Shaping a Minibinder to the Helical Surface of Rubrerythrin

The surface of bacterial rubrerythrin covered by this 78-residue minibinder was largely helical, with nonpolar side chains lying among charged and polar ones. No experiment stands behind the structures or binding outcomes described here; all are computed predictions.

Target sequence: MRSKFNIDEIFEIAEQIERNGAKFYSDSADIVPANSPSHKLLITLAEMEIKHEAIFASMRKDIISQEKMDSIMNPYFDPDGIAGMYLKSIADGQVFDINQPLLNRNESTETILKLALDREKDSIIFYLSIKEAISENLIQKNIDIIIKEEMSHIAYITSVLYNNTKR

Starting binder sequence: MEIPDEEIADLSPHLQEVARDLFRKGQKYQREHGITDPVEILFVNFEIAKELAKENGLSNVDKVNVAQTVVLVFIANQ

Here is the predicted structure of the unmutated complex.
């Protein structure tokens, strides 16, 4: 498995993660009841993921324009192998997230929200690893903003998930 | 109170002990500071988990898994 990545590759992966997340939230919103708190949350989360993709794209553009491409990731950067699996998917002619189990019209709101929690967790783990691997202060600050927003997503998803059952 | 054993059963025995420590410290901090907002609960407990991760040599995967497990229990019990 590949354990060495440049910053351009890392931000490309981050952009794809956010793009896939936006699609997941948008598709999920079409499945849950239209007037539900879950629907409103999922639409909002989709919009936030689109903003995060734009932030990563902007940072990537700035890195390329300043020729700061020489980042050496340590061998423990990719603890879940997410970056390695993404690059392997591209090399095999596949889209990384397209082969995840498809949401069907029968998925419960509870299942969708639990899947959302897993996606938020995986994003936070990856972005923490990026932040620890990159020493540039402005990049770290922007990644911190995104991580904090992803953390707030977990709190909101959890609150909606458990308000649907009992207090 | 103590975190229910079933909530941490999927963690290794070492991580279960870290989760219990996090739960105890997080519960104490929340009571002392009157923290009830889910976002504040999450941020406080992730900060405590950051310190415990340093003390216990935890990876980011283990840190986030333990922190999320404990925070979900706090929010579910509101």
């Amino acid at each position: 498995m590949r354990s060495k990545f440049n910053i351009d590759e890392i931000f490309e992966i981050a952009e794809q993660i956010e793009r896939n997340g936006a699609k997941f939230y948008s598709d999920s919103a079409d499945i849950v009841p239209a007037n539900s708190p879950s629907h409103k949350l999922l639409i909002t989360l989709a919009e936030m993921e689109i903003k995060h993709e734009a932030i990563f794209a902007s940072m990537r553009k700035d890195i390329i324009s300043q020729e700061k491409m020489d980042s050496i990731m340590n061998p423990y950067f990719d603890p879940d192998g997410i970056a390695g699996m993404y690059l392997k998917s591209i090399a095999d002619g596949q889209v990384f997230d397209i082969n995840q189990p498809l949401l069907n019209r029968n998925e419960s709101t509870e299942t969708i929200l639990k899947l959302a929690l897993d996606r938020e967790k995986d994003s936070i783990i990856f972005y923490l690893s990026i932040k620890e691997a990159i020493s540039e202060n402005l990049i770290q600050k922007n990644i911190d903003i995104i991580i904090k927003e992803e953390m707030s997503h977990i709190a909101y998803i959890t609150s909606v998930l458990y308000n649907n059952t009992k207090r | 109170m103590e975190i229910p054993d079933e909530e941490i059963a999927d963690l290794s025995p070492h991580l279960q002990e870290v989760a219990r420590d996090l739960f105890r410290k997080g519960q104490k901090y929340q009571r002392e500071h009157g923290i009830t907002d889910p976002v504040e609960i999450l941020f406080v407990n992730f900060e405590i988990a950051k310190e415990l991760a340093k003390e216990n040599g935890l990876s980011n995967v283990d840190k986030v898994n333990v922190a999320q497990t404990v925070v979900l229990v706090f929010i579910a019990n509101q």

In the starting model, the binder's second helix laid V39, L42, F43 and F46 against the target between K148 and Y156. Its third helix added packing from V61 to A76, and hydrogen bonds joined binder N60 to target E132 and binder N65 to target K121. Each candidate was made from the running best, initially this design, and compared with it.

The first candidate, A67W, was predicted to be a far better binder than the starting design. The alanine, on the third helix, had made no steady contact, whereas the tryptophan packed against target I124, M151 and I154. Its broad indole ring probably covered a nonpolar patch that a methyl group could not reach. Binder F46 also gained contact with target L128, and binder V64 with target I124. A67W was carried forward as the running best.

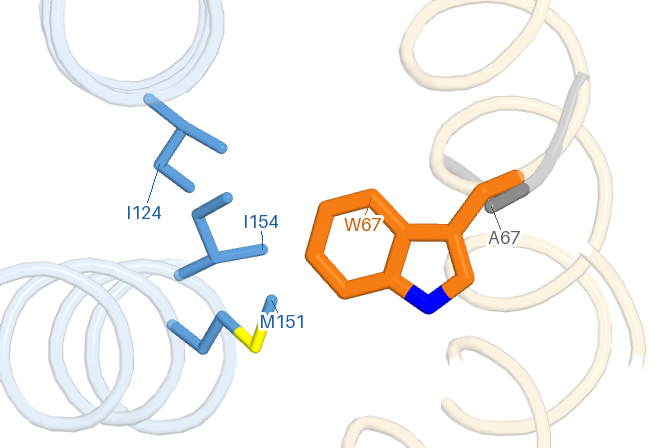
A67W is shown with the old side chain in gray, the new one in orange, and target I124, M151 and I154 in blue. Only one of the repeated predictions is pictured each time, with dashes for its possible hydrogen bonds; the discussion ignores those that don't recur across predictions.

With N60H/Q78Y in place, the binder was predicted to underperform the running best. Histidine at position 60, like asparagine, rested against target L128 and hydrogen-bonded to target E132, while the binder's terminal residue 78 made no lasting contact in either form. The contacts did not explain the decline, and neither substitution was kept.

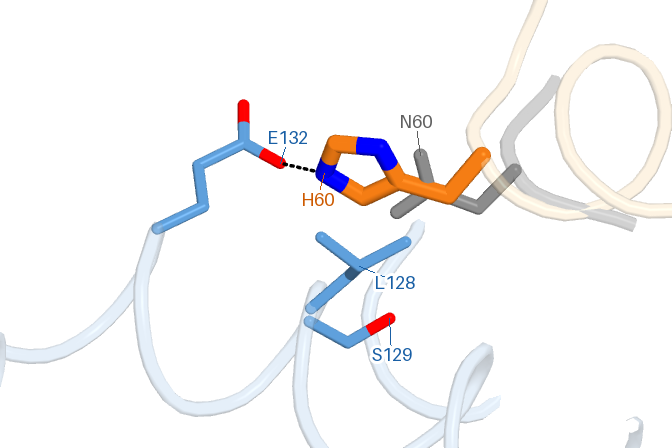
N60H is shown beside target L128, S129 and E132.

The N60Q/V61K change sharply decreased the binder's predicted affinity. Binder N60 had engaged target L128 and E132, and binder V61 had grazed target I125, but the candidate could not be placed reliably on the target. A longer amide may have disturbed the hydrogen bond, or the lysine may have brought a charge too near nonpolar surface. The pair was discarded.

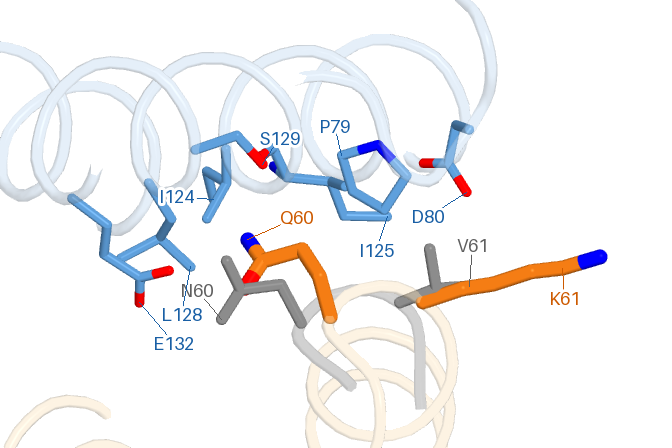
N60Q/V61K is laid onto the earlier pose, near target D80, I125, L128 and E132.

The V39L/N60D candidate's computed affinity fell steeply, and the binder adopted a different pose. On the second helix, V39 had lain against target S152 and Y156, whereas leucine met target D144, I147 and K148. Binder residue 60 left target L128 and E132 for target M85. In the old pose, aspartate would have faced another carboxylate, so repulsion plausibly contributed, although the larger leucine may also have mattered. Neither substitution was retained.

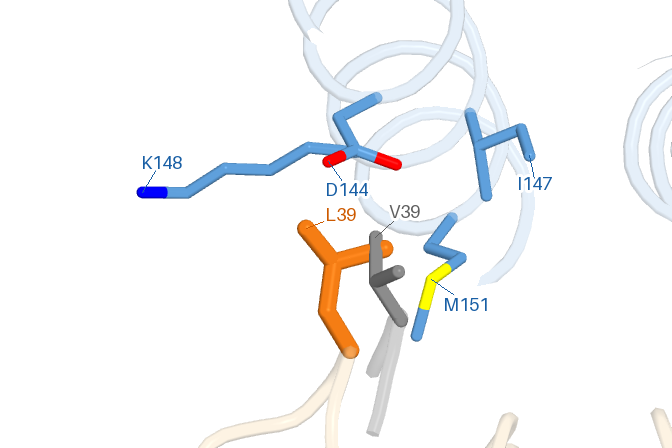
V39L is shown with the old binder laid onto the new pose, beside target D144, I147, K148 and M151.

The V64I/Q68D candidate was modelled as a worse binder than the running best. On the third helix, isoleucine kept the valine's contacts with target K121, I124 and I125 and added L128. Aspartate still touched target K121 but formed no salt bridge, and binder Q78 gained a backbone hydrogen bond to target K166. These added contacts did not account for the loss. Crowding at position 64 or a poorly compensated charge at 68 might have been responsible, and the pair was dropped.

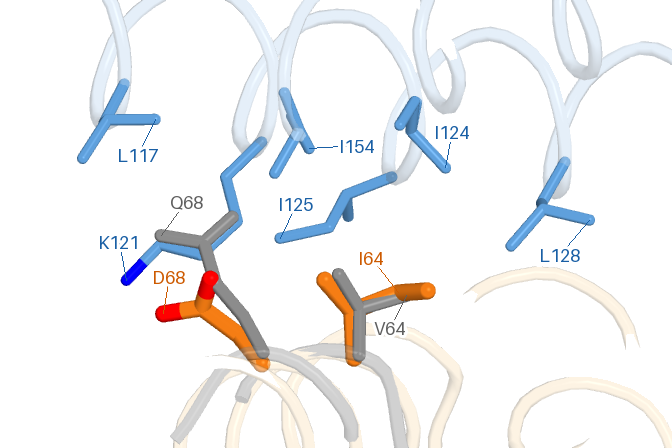
V64I/Q68D is shown among target K121, I124, I125 and L128.

With Q68H alone, the binder was expected to match the running best. Histidine preserved the glutamine's packing against target K121 and also reached target I154. The position seemed to have room for a small ring, but the extra contact brought no clear benefit, so glutamine stayed.

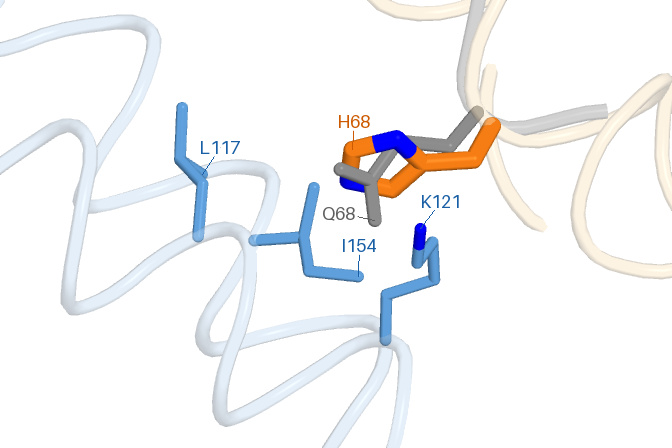
Q68H is shown with target L117, K121 and I154.

The F43W/N60E change greatly reduced the modelled affinity. On the second helix, tryptophan met target K148 and M151 just as phenylalanine had, and binder V61 settled more closely against target I125. At binder position 60, however, the hydrogen bond to target E132 gave way to two negative charges in close proximity. An amide can donate a hydrogen bond to a carboxylate, whereas a second carboxylate repels it. This was the likelier cause, though F43W was not tested alone, and both were rejected.

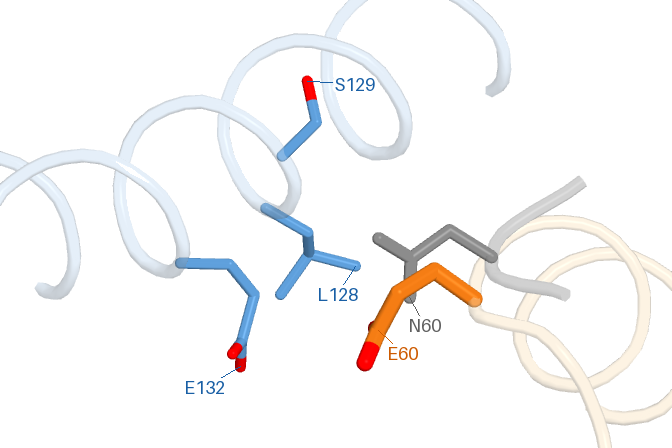
N60E is shown next to target L128, S129 and E132.

The V39T/N65W candidate's predicted affinity dropped markedly, and no dependable pose emerged. Threonine introduced a hydroxyl where valine had packed against target S152 and Y156. Tryptophan replaced a small third-helix amide that had both touched and hydrogen-bonded to target K121. Either could have unsettled the interface, and neither was carried forward.

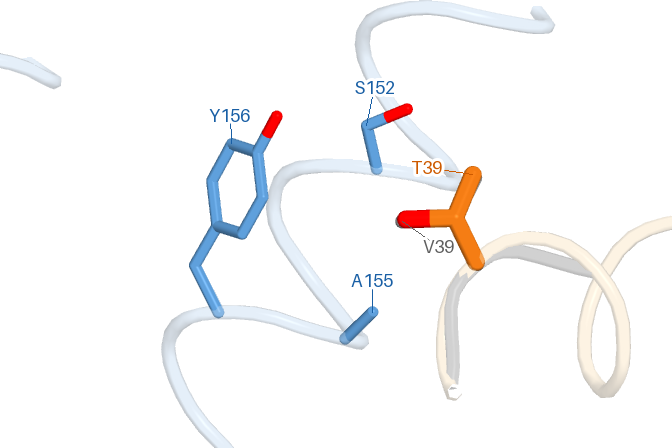
V39T is laid onto the earlier pose, beside target S152, A155 and Y156.

The N65Y candidate was computed to be a far worse binder than the running best and was set aside. Its position on the target was uncertain, so new contacts could not be assigned. This single substitution did isolate binder position 65, suggesting that a bulky aromatic ring could not reproduce the compact asparagine's fit and hydrogen bond to target K121. The same reasoning would fit the earlier tryptophan there.

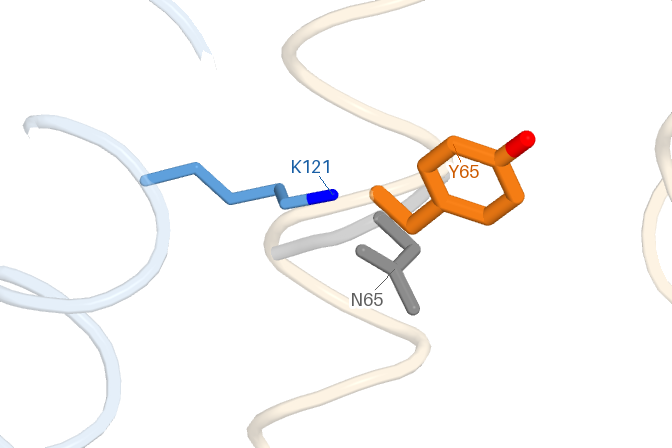
N65Y is shown with target K121.

With F46W/Q68E in place, the binder was predicted to perform about as well as the running best. Tryptophan kept the phenylalanine's contacts with target L128 and M151, and glutamate added a salt bridge to the existing packing against target K121. Meanwhile, binder L42 lost its packing against target M151, as did binder V64 against target I124. Gains and losses may have cancelled, and exposed salt bridges often contribute little because water already solvates both charges well. The running best was unchanged.

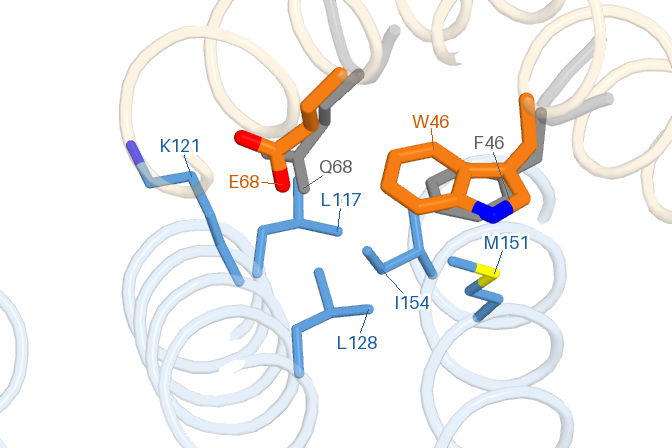
F46W/Q68E is shown among target K121, L128, M151 and I154.

The P38N/L42Y change left the computed affinity essentially unaltered. On the second helix, proline had only brushed target A155 and S159, whereas asparagine hydrogen-bonded to S159. Tyrosine kept the leucine's contacts with target I154 and A155, exchanging M151 for packing and a hydrogen bond at T158. Binder V39 and V61 gained packing, while V64 and L72 lost some. The interface seemed rearranged to no net advantage, and the pair was not adopted.

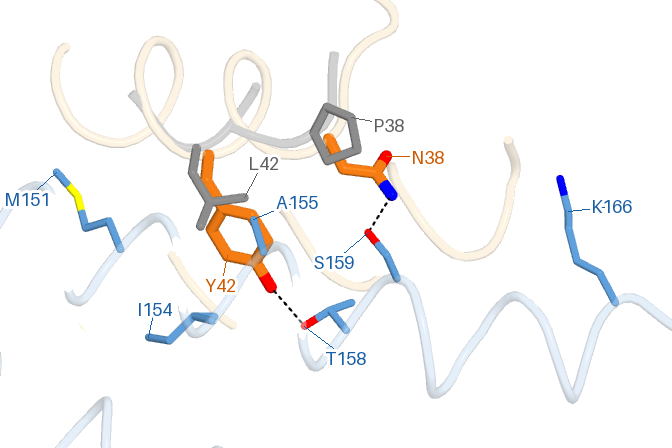
P38N/L42Y is shown with target M151, I154, A155, T158 and S159.

The W67R/Q68Y candidate's modelled affinity decreased greatly, and its pose could not be established. Binder W67 had covered target I124, M151 and I154, with binder Q68 against target K121. Flexible, charged arginine was probably a poor replacement for indole on that nonpolar patch, although the tyrosine could have shared the blame. Both were discarded.

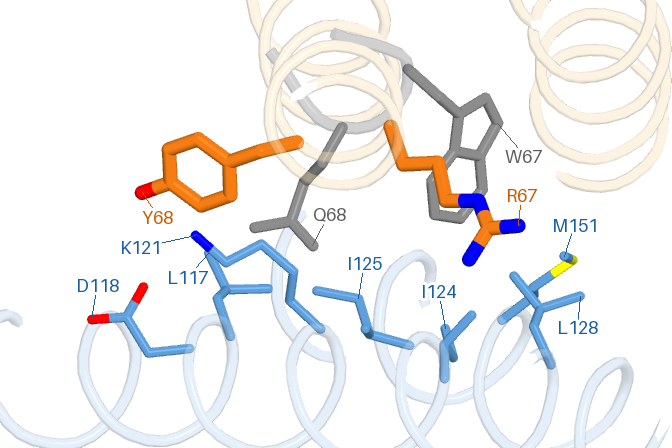
W67R/Q68Y is laid onto the earlier pose, near target L117, K121, I124 and M151.

The L42A/V61I candidate was predicted to be a better binder than the running best. Leucine had packed against target M151, I154 and A155, whereas alanine only skimmed M151 and A155. Isoleucine turned the valine's glancing contact with target I125 into steady packing. Elsewhere, binder Q68 gained a hydrogen bond to the backbone of target L117 and contact with target I154, and binder I75 reached target S159, while binder V64 lost target K121. Trimming one side chain and extending another may have let the third helix seat better, but their contributions could not be separated. Both joined A67W in the new running best.

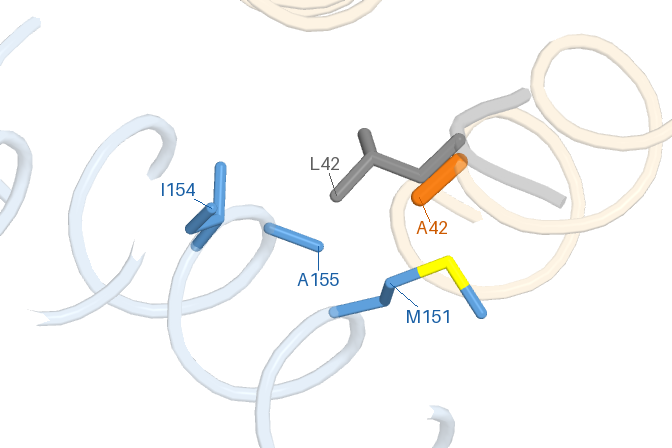
L42A is shown facing target M151, I154 and A155.

With F46Q in place, the binder was expected to fall far short of this running best. Phenylalanine had spanned target L128 and M151, but glutamine retained only M151, and binder W67 lost contact with target I124. Since tryptophan had been tolerated at position 46 in an earlier pair, a large nonpolar ring seemed important there, perhaps also as support for W67. Phenylalanine was kept.

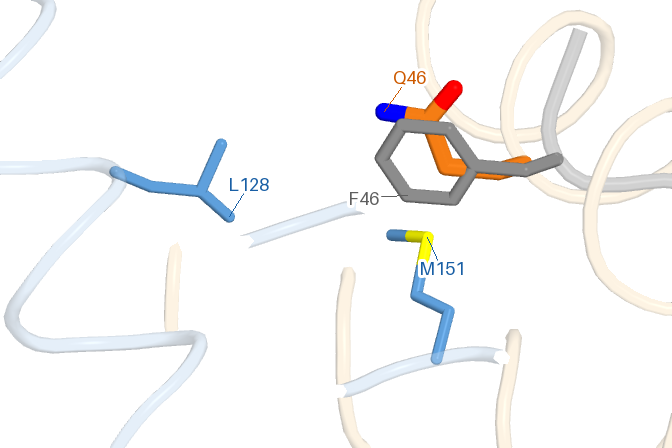
F46Q is shown beside target L128 and M151.

The I75H change did not appreciably alter the predicted affinity. Near the end of the third helix, histidine kept the isoleucine's contacts with target A155 and T158, exchanged S159 for Y162, and hydrogen-bonded to T158. Binder N65 gained packing against target K121, while binder V39 lost target Y156. This partly polar stretch of the target apparently accepted either side chain, and isoleucine remained.

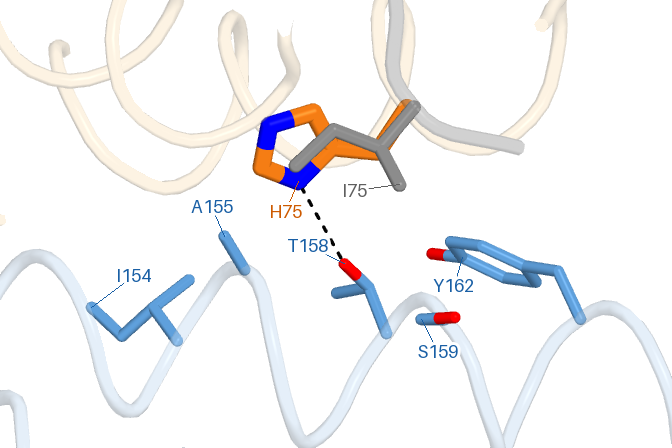
I75H is shown among target A155, T158, S159 and Y162.

The K63A candidate's computed affinity was roughly maintained. The third-helix lysine had made only marginal contact with target L128, and alanine made no steady contact, while binder I75 lost target S159. The lysine probably contributed little to the interface, but removing it offered no advantage, so the substitution was not kept.

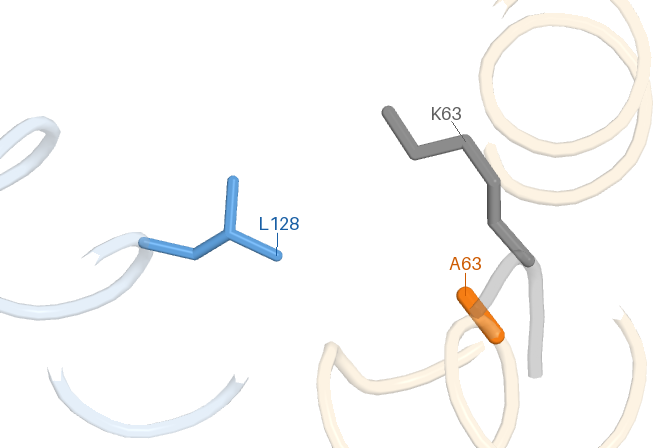
K63A is shown near target L128.

The best design overall carried L42A/V61I/A67W. It had a confidently modelled interface and was predicted to bind far better than the starting design.

Final binder sequence: MEIPDEEIADLSPHLQEVARDLFRKGQKYQREHGITDPVEIAFVNFEIAKELAKENGLSNIDKVNVWQTVVLVFIANQ

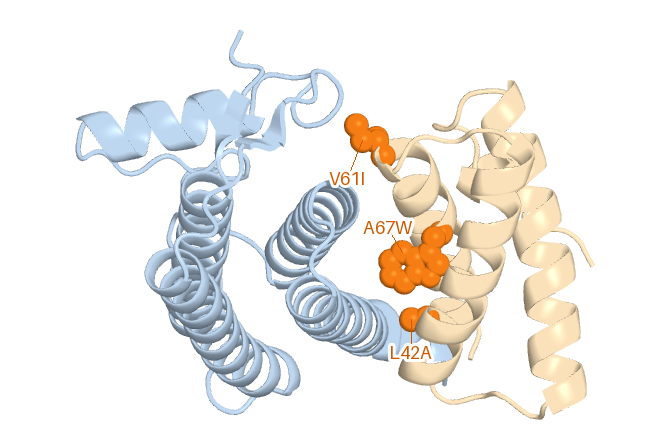
The final complex is shown with the target in pale blue, the binder in pale orange, and the L42A/V61I/A67W side chains as orange spheres.

The predictions favored, above all, aromatic coverage of the target's nonpolar patch, with binder W67 on target I124, M151 and I154 and a large ring at binder position 46 across target L128 and M151. Around this center, the preferred design placed aliphatic I61 and V64 against target I125, with I61 favored in combination with a small alanine at 42. Binder V39, F43, L72, I75 and A76 extended the nonpolar packing, although their individual importance was not established.

The predictions also favored small, neutral amides at binder positions 60 and 65, hydrogen-bonded to target E132 and K121, respectively. Every candidate that replaced either asparagine fared worse, though position 60 was never changed alone. Binder positions 63, 68 and 75 tolerated some variation, and an extra hydrogen bond or salt bridge did not ensure a predicted gain. The clearest things to avoid were an aromatic ring at 65 and a polar replacement for the ring at 46. Paired substitutions further argued against an acid at 60, facing target E132, and against positive charges at 61 or 67, where the target offered nonpolar surface.